The binder covers a mixed patch of the target. Greasy side chains from helices and strands form the middle, and arginines, acids and a polar loop surround them. The light chain sits mostly over the helices, and the heavy chain covers the strand edge and the loop. The target is a DUF2203 family protein from Chloroflexota, and DUF means "domain of unknown function". Nothing here has been measured: the structures and the binding effects are all calculated.

Target sequence: MMESDQFTLDEANALVPWLAETFRKLELVRQEYVTLQERISDLAKRSGSDDETAQLAASAELLARQIEEAVEDILDRGIIVRDVAIGLVDFPSQREGREVYLCWIGGEERIDFWHETNRGFSHRERL

Starting antibody, heavy and light variable domains: VH: DVQLQESGPSLVKPSQTLSLTCSVTGDSDTSDHVSWIRKFPGNRLEYMGYVLSAESTYYNPSLKSRISITRDTSKNQYYLDLNSVTTEDTATYYCANLLLDYWGQGTLVTVSA VL: DIVLTQSPATLSVTPGNSVSLSCRASQSILKSLHWYQQKSHESPRLLIKYASTLESGIPSRFSGSGSGTDFTLSINSVETEDFGMYFCQQSFALPYTFGGGTKLEIK

Computed backbone of the complex, before any changes:
């Protein structure tokens, strides 16, 4: 098994700007998706235009794929996504010879925290 | 183990500000952030918002002109202020950690003349 | 806001039998769905996170499944301490929202 699944602090911090931009874009797409689904639901209740409902459904499907692709991009780098809405991720790492998670949440300029693998955000400790 | 405890008045008059405190105790080195949630009569739960240590906050749009969530890191205390309350704000108010893994015991606040 | 619809509203069961509780989201929330138990005069207790991950300290008779819009909480061989309210909650988008609850009661 390759060790490429783990990050040093420097490697993880190098990804923070990309993570921040990815979650910013993802939030915009999620907001658009939610709004669009509400509109589709309203139109379905009126038994109205099937053409308009079909167009909105196609647009919603494209947004759903964008959301999935963004999350997959993060996962493909070996980063664990804990909460998509607030941008909470964990980076597998090592501390004193054991596996830990480096913890980052949207809005943080760098990674300053870690926690044990059987713990979460609420029990993170400063590096 | 981390414990959350809500405190504040149990009775507030209409048009006043509801002010609650969430005190965080237990793990001395835990940097946690607090969410506020309320439960109305009839069992409907409403997420109110959160505050992070990075000066980032979120308020449910349904409350956004009336709500303020703040923190005092030196006291491990988090504050909820809800302005201009009406009887519709009668609920049990909970603080919880950011991701709602664990909750305080809750405090019932009744808004009544 | 994302609406979560729980069914049934009330579920009566004899201890020892198994049950399933349903939560349906108004749109896909991937696996960002969590289950809570709340007994009378207690705060909510997290049971299942991210659709299927059992929270530490929760009995293995609880399990969760689903993705997208349809989610299920299953309780195998219900015990007397399991009676109470069950809520689902989504964390896909802010504001977080909750279902209306299912009351699990003794038959």

Numbering runs sequentially along each chain shown, so it won't match the usual antibody schemes.

In the starting model, heavy L98 and L99 are the greasy core of CDR-H3. L98 sits against the target's I86 and F121, and L99 against D83, I86 and L88. Heavy Y50 and L52 add contacts with I86 and I105, while heavy H33 covers F121. On the light side, Q27 lies over Y33, V34 and Q37, F92 lies over R30 and I67, Y96 hydrogen-bonds to D83, and the Y50 side chain hydrogen-bonds to the backbone of R82. This design is the first current lead, and each mutant below is compared with whichever lead stands at that point.

The first mutant pairs heavy D32Y with light L94A. Heavy D32, in CDR-H1, rests against the target's S122, and light L94, in CDR-L3, makes slight contact with A85 and I86. The pair is predicted to weaken binding, so the current lead stays. The model gives no reliable placement for either new side chain. One plausible reason is size: tyrosine is much bulkier than aspartate, and alanine offers less greasy surface than leucine. The two effects can't be separated.

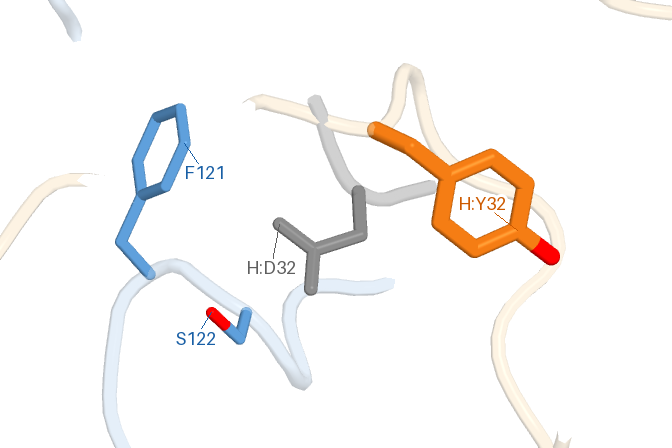
Close-up of heavy D32Y near the target's F121 and S122, with the old side chain in gray, the new one in orange and the target's residues in blue. The close-ups each come from a single predicted structure, whose polar contacts are dashed; the discussion ignores those that don't recur across predictions.

Next come heavy Y102T and light L94W together. Heavy Y102, late in CDR-H3, grazes the target's S122 and H123, and light L94 is the same residue as before, lightly touching A85 and I86. The double mutant underperforms the current lead in silico and isn't carried forward. Neither new residue has a dependable position. Threonine gives up an aromatic ring and tryptophan adds a lot of bulk, so either could be responsible.

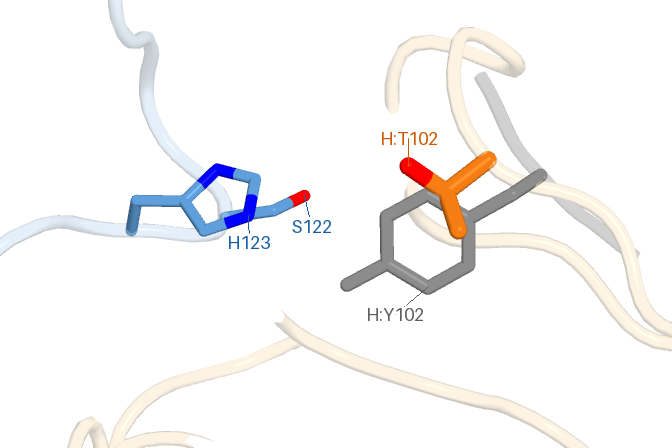
Close-up of heavy Y102T near the target's S122 and H123.

Another double mutant combines heavy D27E and heavy L99Y. D27, at the start of CDR-H1, has no lasting contact with the target, whereas L99 is buried against D83, I86 and L88. Computed binding goes down, and the current lead is unchanged. The new contacts can't be read with confidence. L99 had more to lose, and a larger, more polar tyrosine may fit poorly beside I86 and L88, though the pairing leaves that unproven.

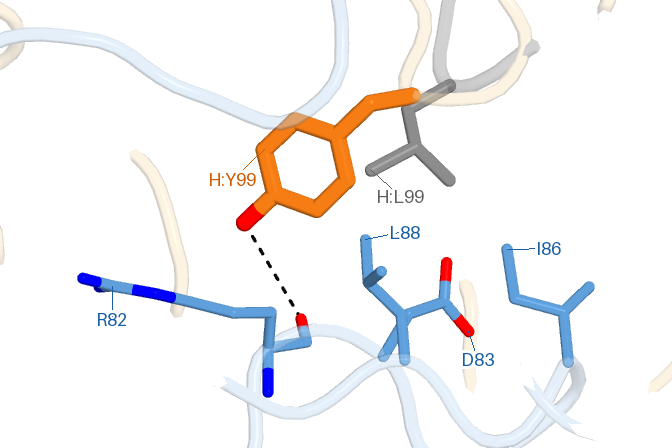
Close-up of heavy L99Y near the target's R82, D83, I86 and L88.

Heavy D29I is a single swap in CDR-H1. D29 is an acid close to the target's E125, another acid, so on paper the two should repel. The calculation disfavors isoleucine all the same, and D29 stays in the current lead. No trustworthy pose shows where the new side chain goes. Removing the like charge evidently isn't enough, perhaps because a greasy side chain suits this polar, charged edge poorly.

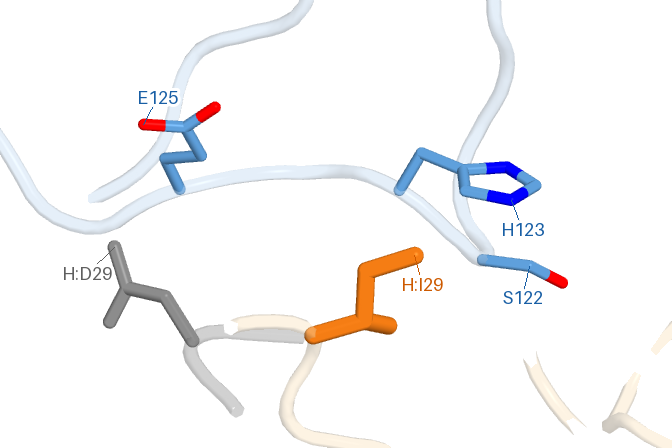
Close-up of heavy D29I, laid onto the earlier design's pose, near the target's S122, H123 and E125.

Heavy L98Y and light Y50K are tried together. Heavy L98 packs against the target's I86 and F121. Light Y50, in CDR-L2, lies on R82 and hydrogen-bonds to its backbone through the side chain. The modelled interaction gets weaker, and the current lead holds. Neither replacement is placed clearly. Lysine puts a positive charge next to the positive R82, which is a likely cost, but the tyrosine at 98 may contribute too.

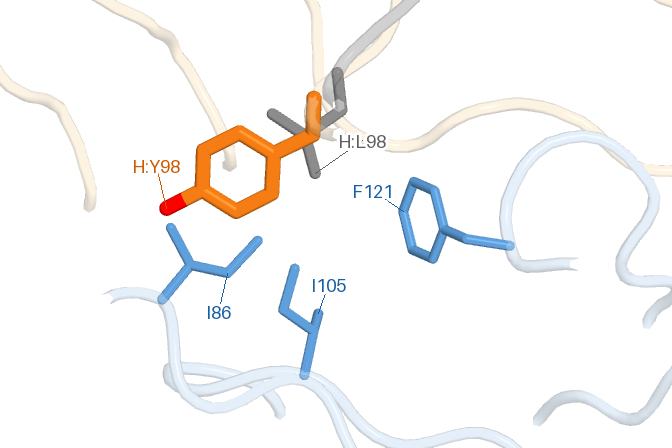
Close-up of heavy L98Y near the target's I86, I105 and F121.

Heavy L98G tests the same CDR-H3 position alone. The leucine again starts out packed against I86 and F121. Glycine is predicted to weaken binding, so L98 remains. The mutant's local contacts are unresolved, but glycine has no side chain to cover those two greasy residues, and that loss probably matters.

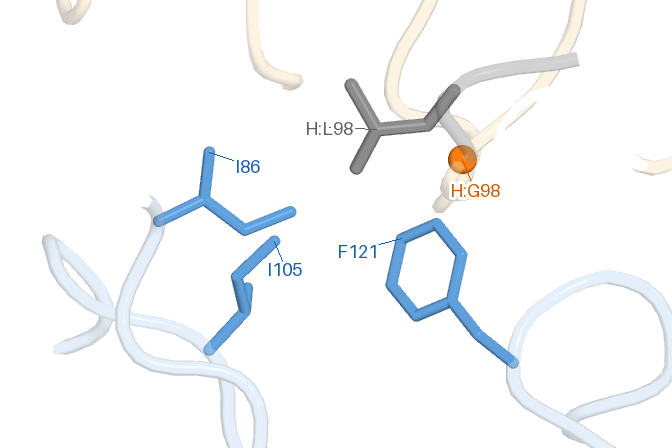
Close-up of heavy L98G near the target's I86, I105 and F121.

Light F92Y changes an aromatic residue in CDR-L3. F92 packs on the target's R30 and I67, and its backbone hydrogen-bonds to R30. Tyrosine keeps the ring and adds a hydroxyl. It underperforms in silico, and the current lead keeps phenylalanine. The model can't settle the new ring's contacts. A likely reason is that the extra polar group sits badly near the greasy I67.

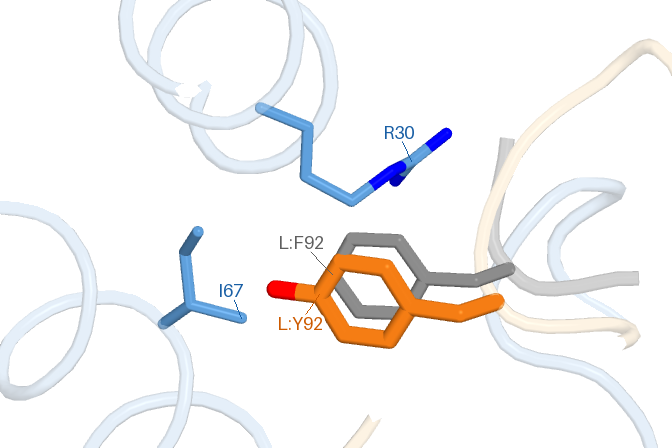
Close-up of light F92Y near the target's R30 and I67.

Heavy L99K is paired with light A93D. L99 still packs on D83, I86 and L88, and light A93, in CDR-L3, only brushes V34 and A85. Computed binding falls, so neither swap is kept. No firm contacts emerge for the new residues. Lysine could in principle attract D83, but it also brings charge to I86 and L88, while A93D puts an acid near the greasy V34. Either may explain the drop.

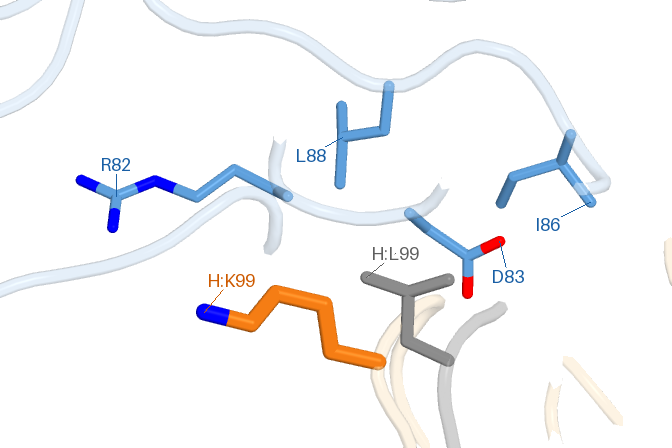
Close-up of heavy L99K near the target's R82, D83, I86 and L88.

Heavy T30N and heavy Y102S come as a pair. T30, in CDR-H1, lightly touches the target's S122, H123 and R124, and Y102 grazes S122 and H123. This mutant outperforms the current lead in silico and replaces it. N30 now packs on H123, and its side chain hydrogen-bonds to the backbone of R124, while S102 has no steady contact. Elsewhere, light L30 gains V71 and light F92 gains V84 and a backbone pairing with A85. Heavy D32 loses S122, heavy L99 loses I86 and light Q27 loses V34. Asparagine's polar side chain suits the loop, which may help, but the pair doesn't show which swap matters.

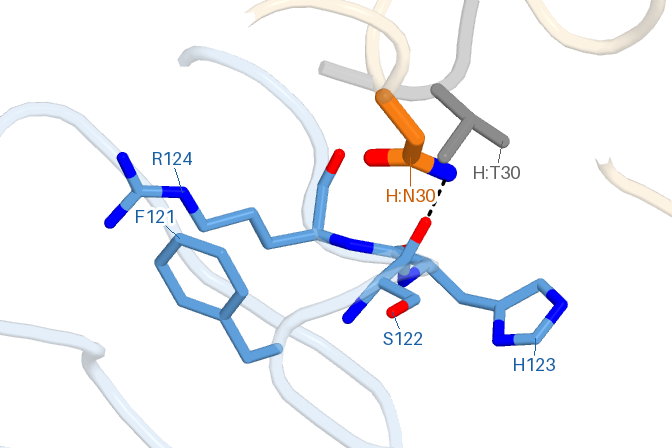
Close-up of heavy T30N near the target's F121, S122, H123 and R124.

Heavy L52I and light L94I are tried on the new lead. Heavy L52, in CDR-H2, now only skims the target's I105 and G106. Light L94 packs on A85 and I86, and its backbone hydrogen-bonds to R30. The calculation disfavors the pair, and both leucines stay. Their replacements have no well-defined pose. Isoleucine is just as greasy but branches closer to the backbone, so shape may be the issue at one or both sites.

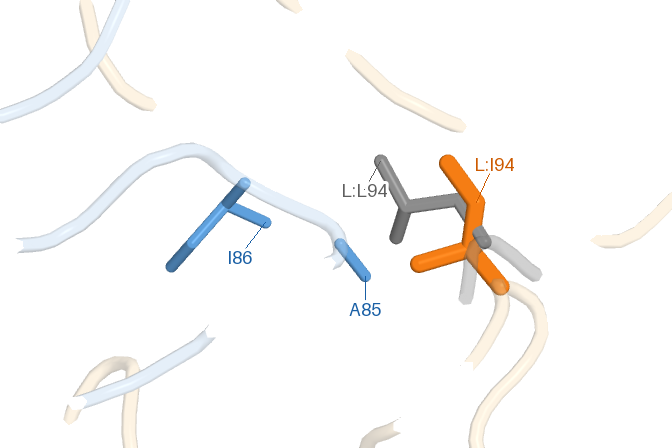
Close-up of light L94I near the target's A85 and I86.

Heavy S56N lies in CDR-H2. S56 has no stable contact with the target. With asparagine, computed binding goes up, and the mutant becomes the current lead. N56 reaches the target's G106 and G107, though only lightly. Heavy S28 also gains a side-chain hydrogen bond to the backbone of S122, and light S91 gains a backbone pairing with A85. Asparagine's longer polar side chain probably helps it reach the glycine loop, but such faint contacts may not explain the whole gain.

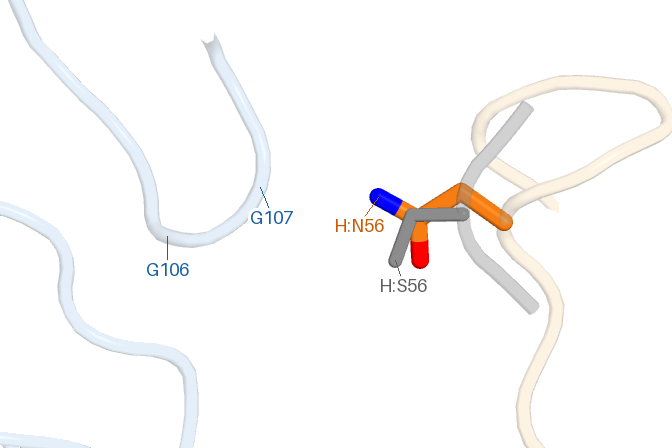
Close-up of heavy S56N near the target's G106 and G107.

Heavy D29I returns, now on the improved background. Here D29 makes slight contact with the target's R124 and E125. The swap is predicted to weaken binding by a wide margin, and the current lead keeps its aspartate. The isoleucine again can't be placed reliably. It can't offer R124 the opposite charge that aspartate does, which may outweigh any relief from E125.

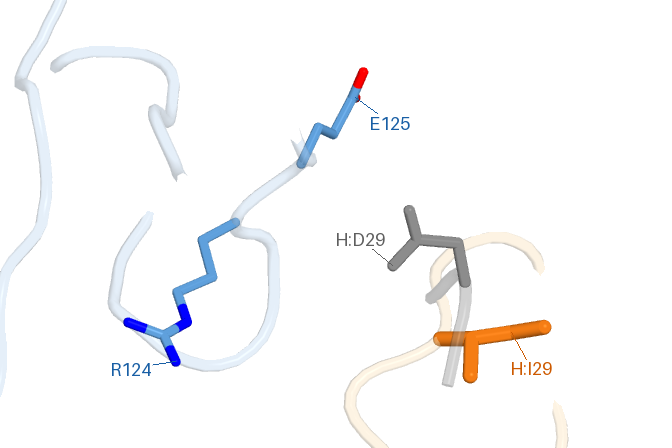
Close-up of heavy D29I near the target's R124 and E125.

Heavy Y50F removes a single hydroxyl in CDR-H2. Y50 barely reaches the target's I86. Phenylalanine underperforms the current lead in silico, so tyrosine stays. Oddly, F50 packs more firmly on I86 than Y50 did. The listed contacts don't explain the drop. The missing hydroxyl is the only chemical difference, but its role isn't visible.

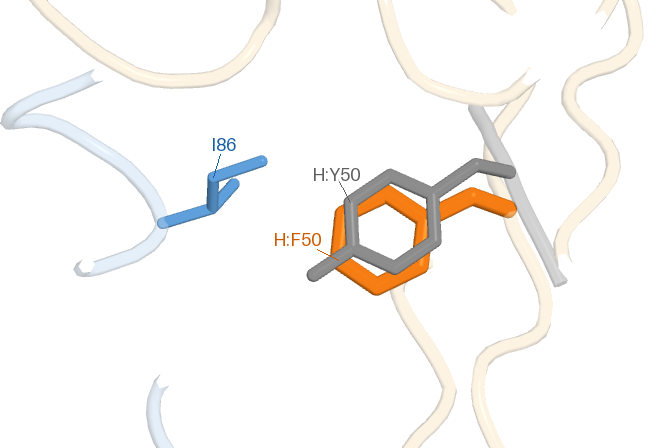
Close-up of heavy Y50F near the target's I86.

Light F92A and light Y96K change CDR-L3 together. F92 packs on the target's R30, I67 and V84, and its backbone pairs with A85. Y96 packs on D83 and hydrogen-bonds to it. The calculation favors this mutant by a large margin, and it becomes the current lead. A92 keeps only faint contact with R30, V84 and A85, while K96 forms a salt bridge with D83 and packs on A85. Heavy Y50 now packs on I86, heavy L52 on F121, and light Q27 hydrogen-bonds to R30, though heavy S28 loses its bond to S122. Opposite charges at K96 and D83 are a likely contributor, but the share owed to F92A is unknown.

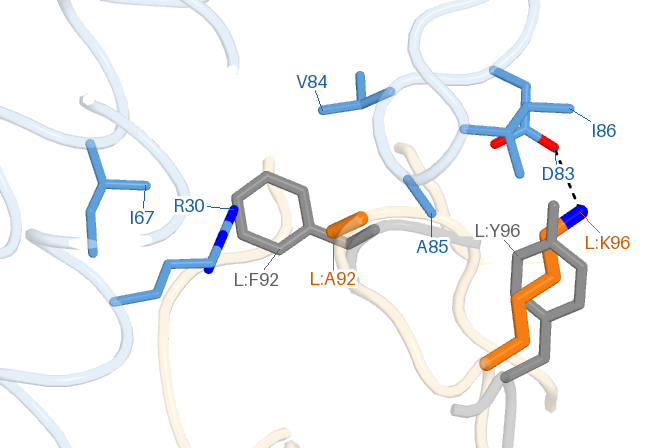
Close-up of light F92A and light Y96K near the target's R30, I67, D83, V84, A85 and I86.

Light S91P is also in CDR-L3. S91 meets the target through its backbone, which pairs with V84 and A85. Modelled binding stays about the same, and the current lead is kept. P91 preserves both backbone pairings, and heavy D29 gains packing on H123. Since the contact at 91 runs through the backbone, a change of side chain may matter little.

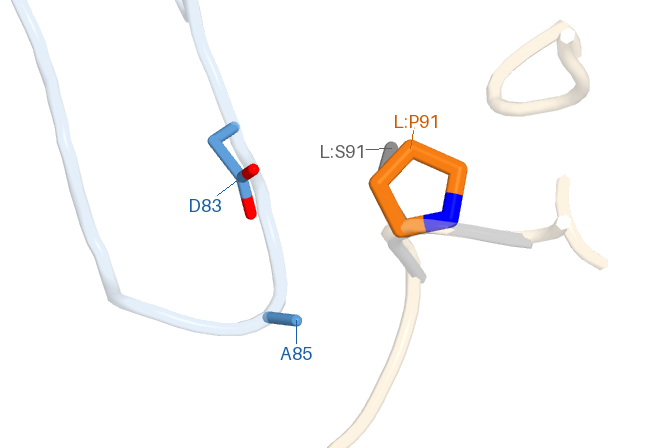
Close-up of light S91P near the target's D83 and A85.

The best design overall is therefore the one carrying heavy T30N, S56N and Y102S with light F92A and Y96K. It is predicted to bind far more strongly than the start.

Best design, heavy and light variable domains: VH: DVQLQESGPSLVKPSQTLSLTCSVTGDSDNSDHVSWIRKFPGNRLEYMGYVLSAENTYYNPSLKSRISITRDTSKNQYYLDLNSVTTEDTATYYCANLLLDSWGQGTLVTVSA VL: DIVLTQSPATLSVTPGNSVSLSCRASQSILKSLHWYQQKSHESPRLLIKYASTLESGIPSRFSGSGSGTDFTLSINSVETEDFGMYFCQQSAALPKTFGGGTKLEIK

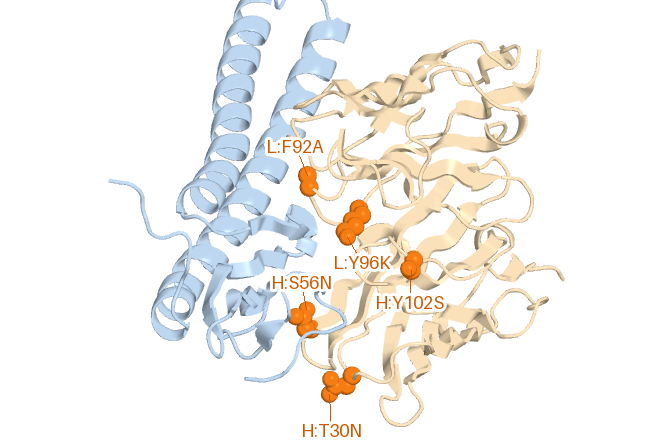
The whole final complex, with the target in pale blue, the binder in pale orange and the side chains that differ from the start as orange spheres.

So what does this target want from a binder? For the greasy middle, the predictions favor leucine at heavy 98 and 99. L98 covers I86 and F121, and glycine there is disfavored on its own. Tyrosine at 98, and tyrosine or lysine at 99, also do worse, but always alongside another swap. Leucine at light 94 packs on A85 and I86, and alanine, tryptophan and isoleucine all fall short there, again only in pairs. Keep heavy Y50 as tyrosine, even though the contacts don't say why.

Around D83, a positive side chain at light 96 looks attractive, because K96 forms a salt bridge there. The same charge at heavy 99 comes with a worse result, so the position seems to matter as well as the charge. At light 92, adding a hydroxyl to the ring is disfavored, while alanine is accepted alongside K96. Next to R30 and E68, the final model uses polar light-chain residues: Q27 hydrogen-bonds to R30, and S28 to E68.

On the loop side, keep the acid at heavy 29, since isoleucine loses on two backgrounds. A small polar residue at heavy 56 is favored, and the final model shows N56 hydrogen-bonding to the backbone of G106. N30 is a reasonable choice but less certain: it arrived with Y102S, and its contacts aren't among the confident ones in the final model. Overall, the predictions favor leucines over the greasy center, a well-placed positive charge for D83 and polar side chains along the loop. They advise against greasy residues at the charged edge and against trimming the leucine at heavy 98.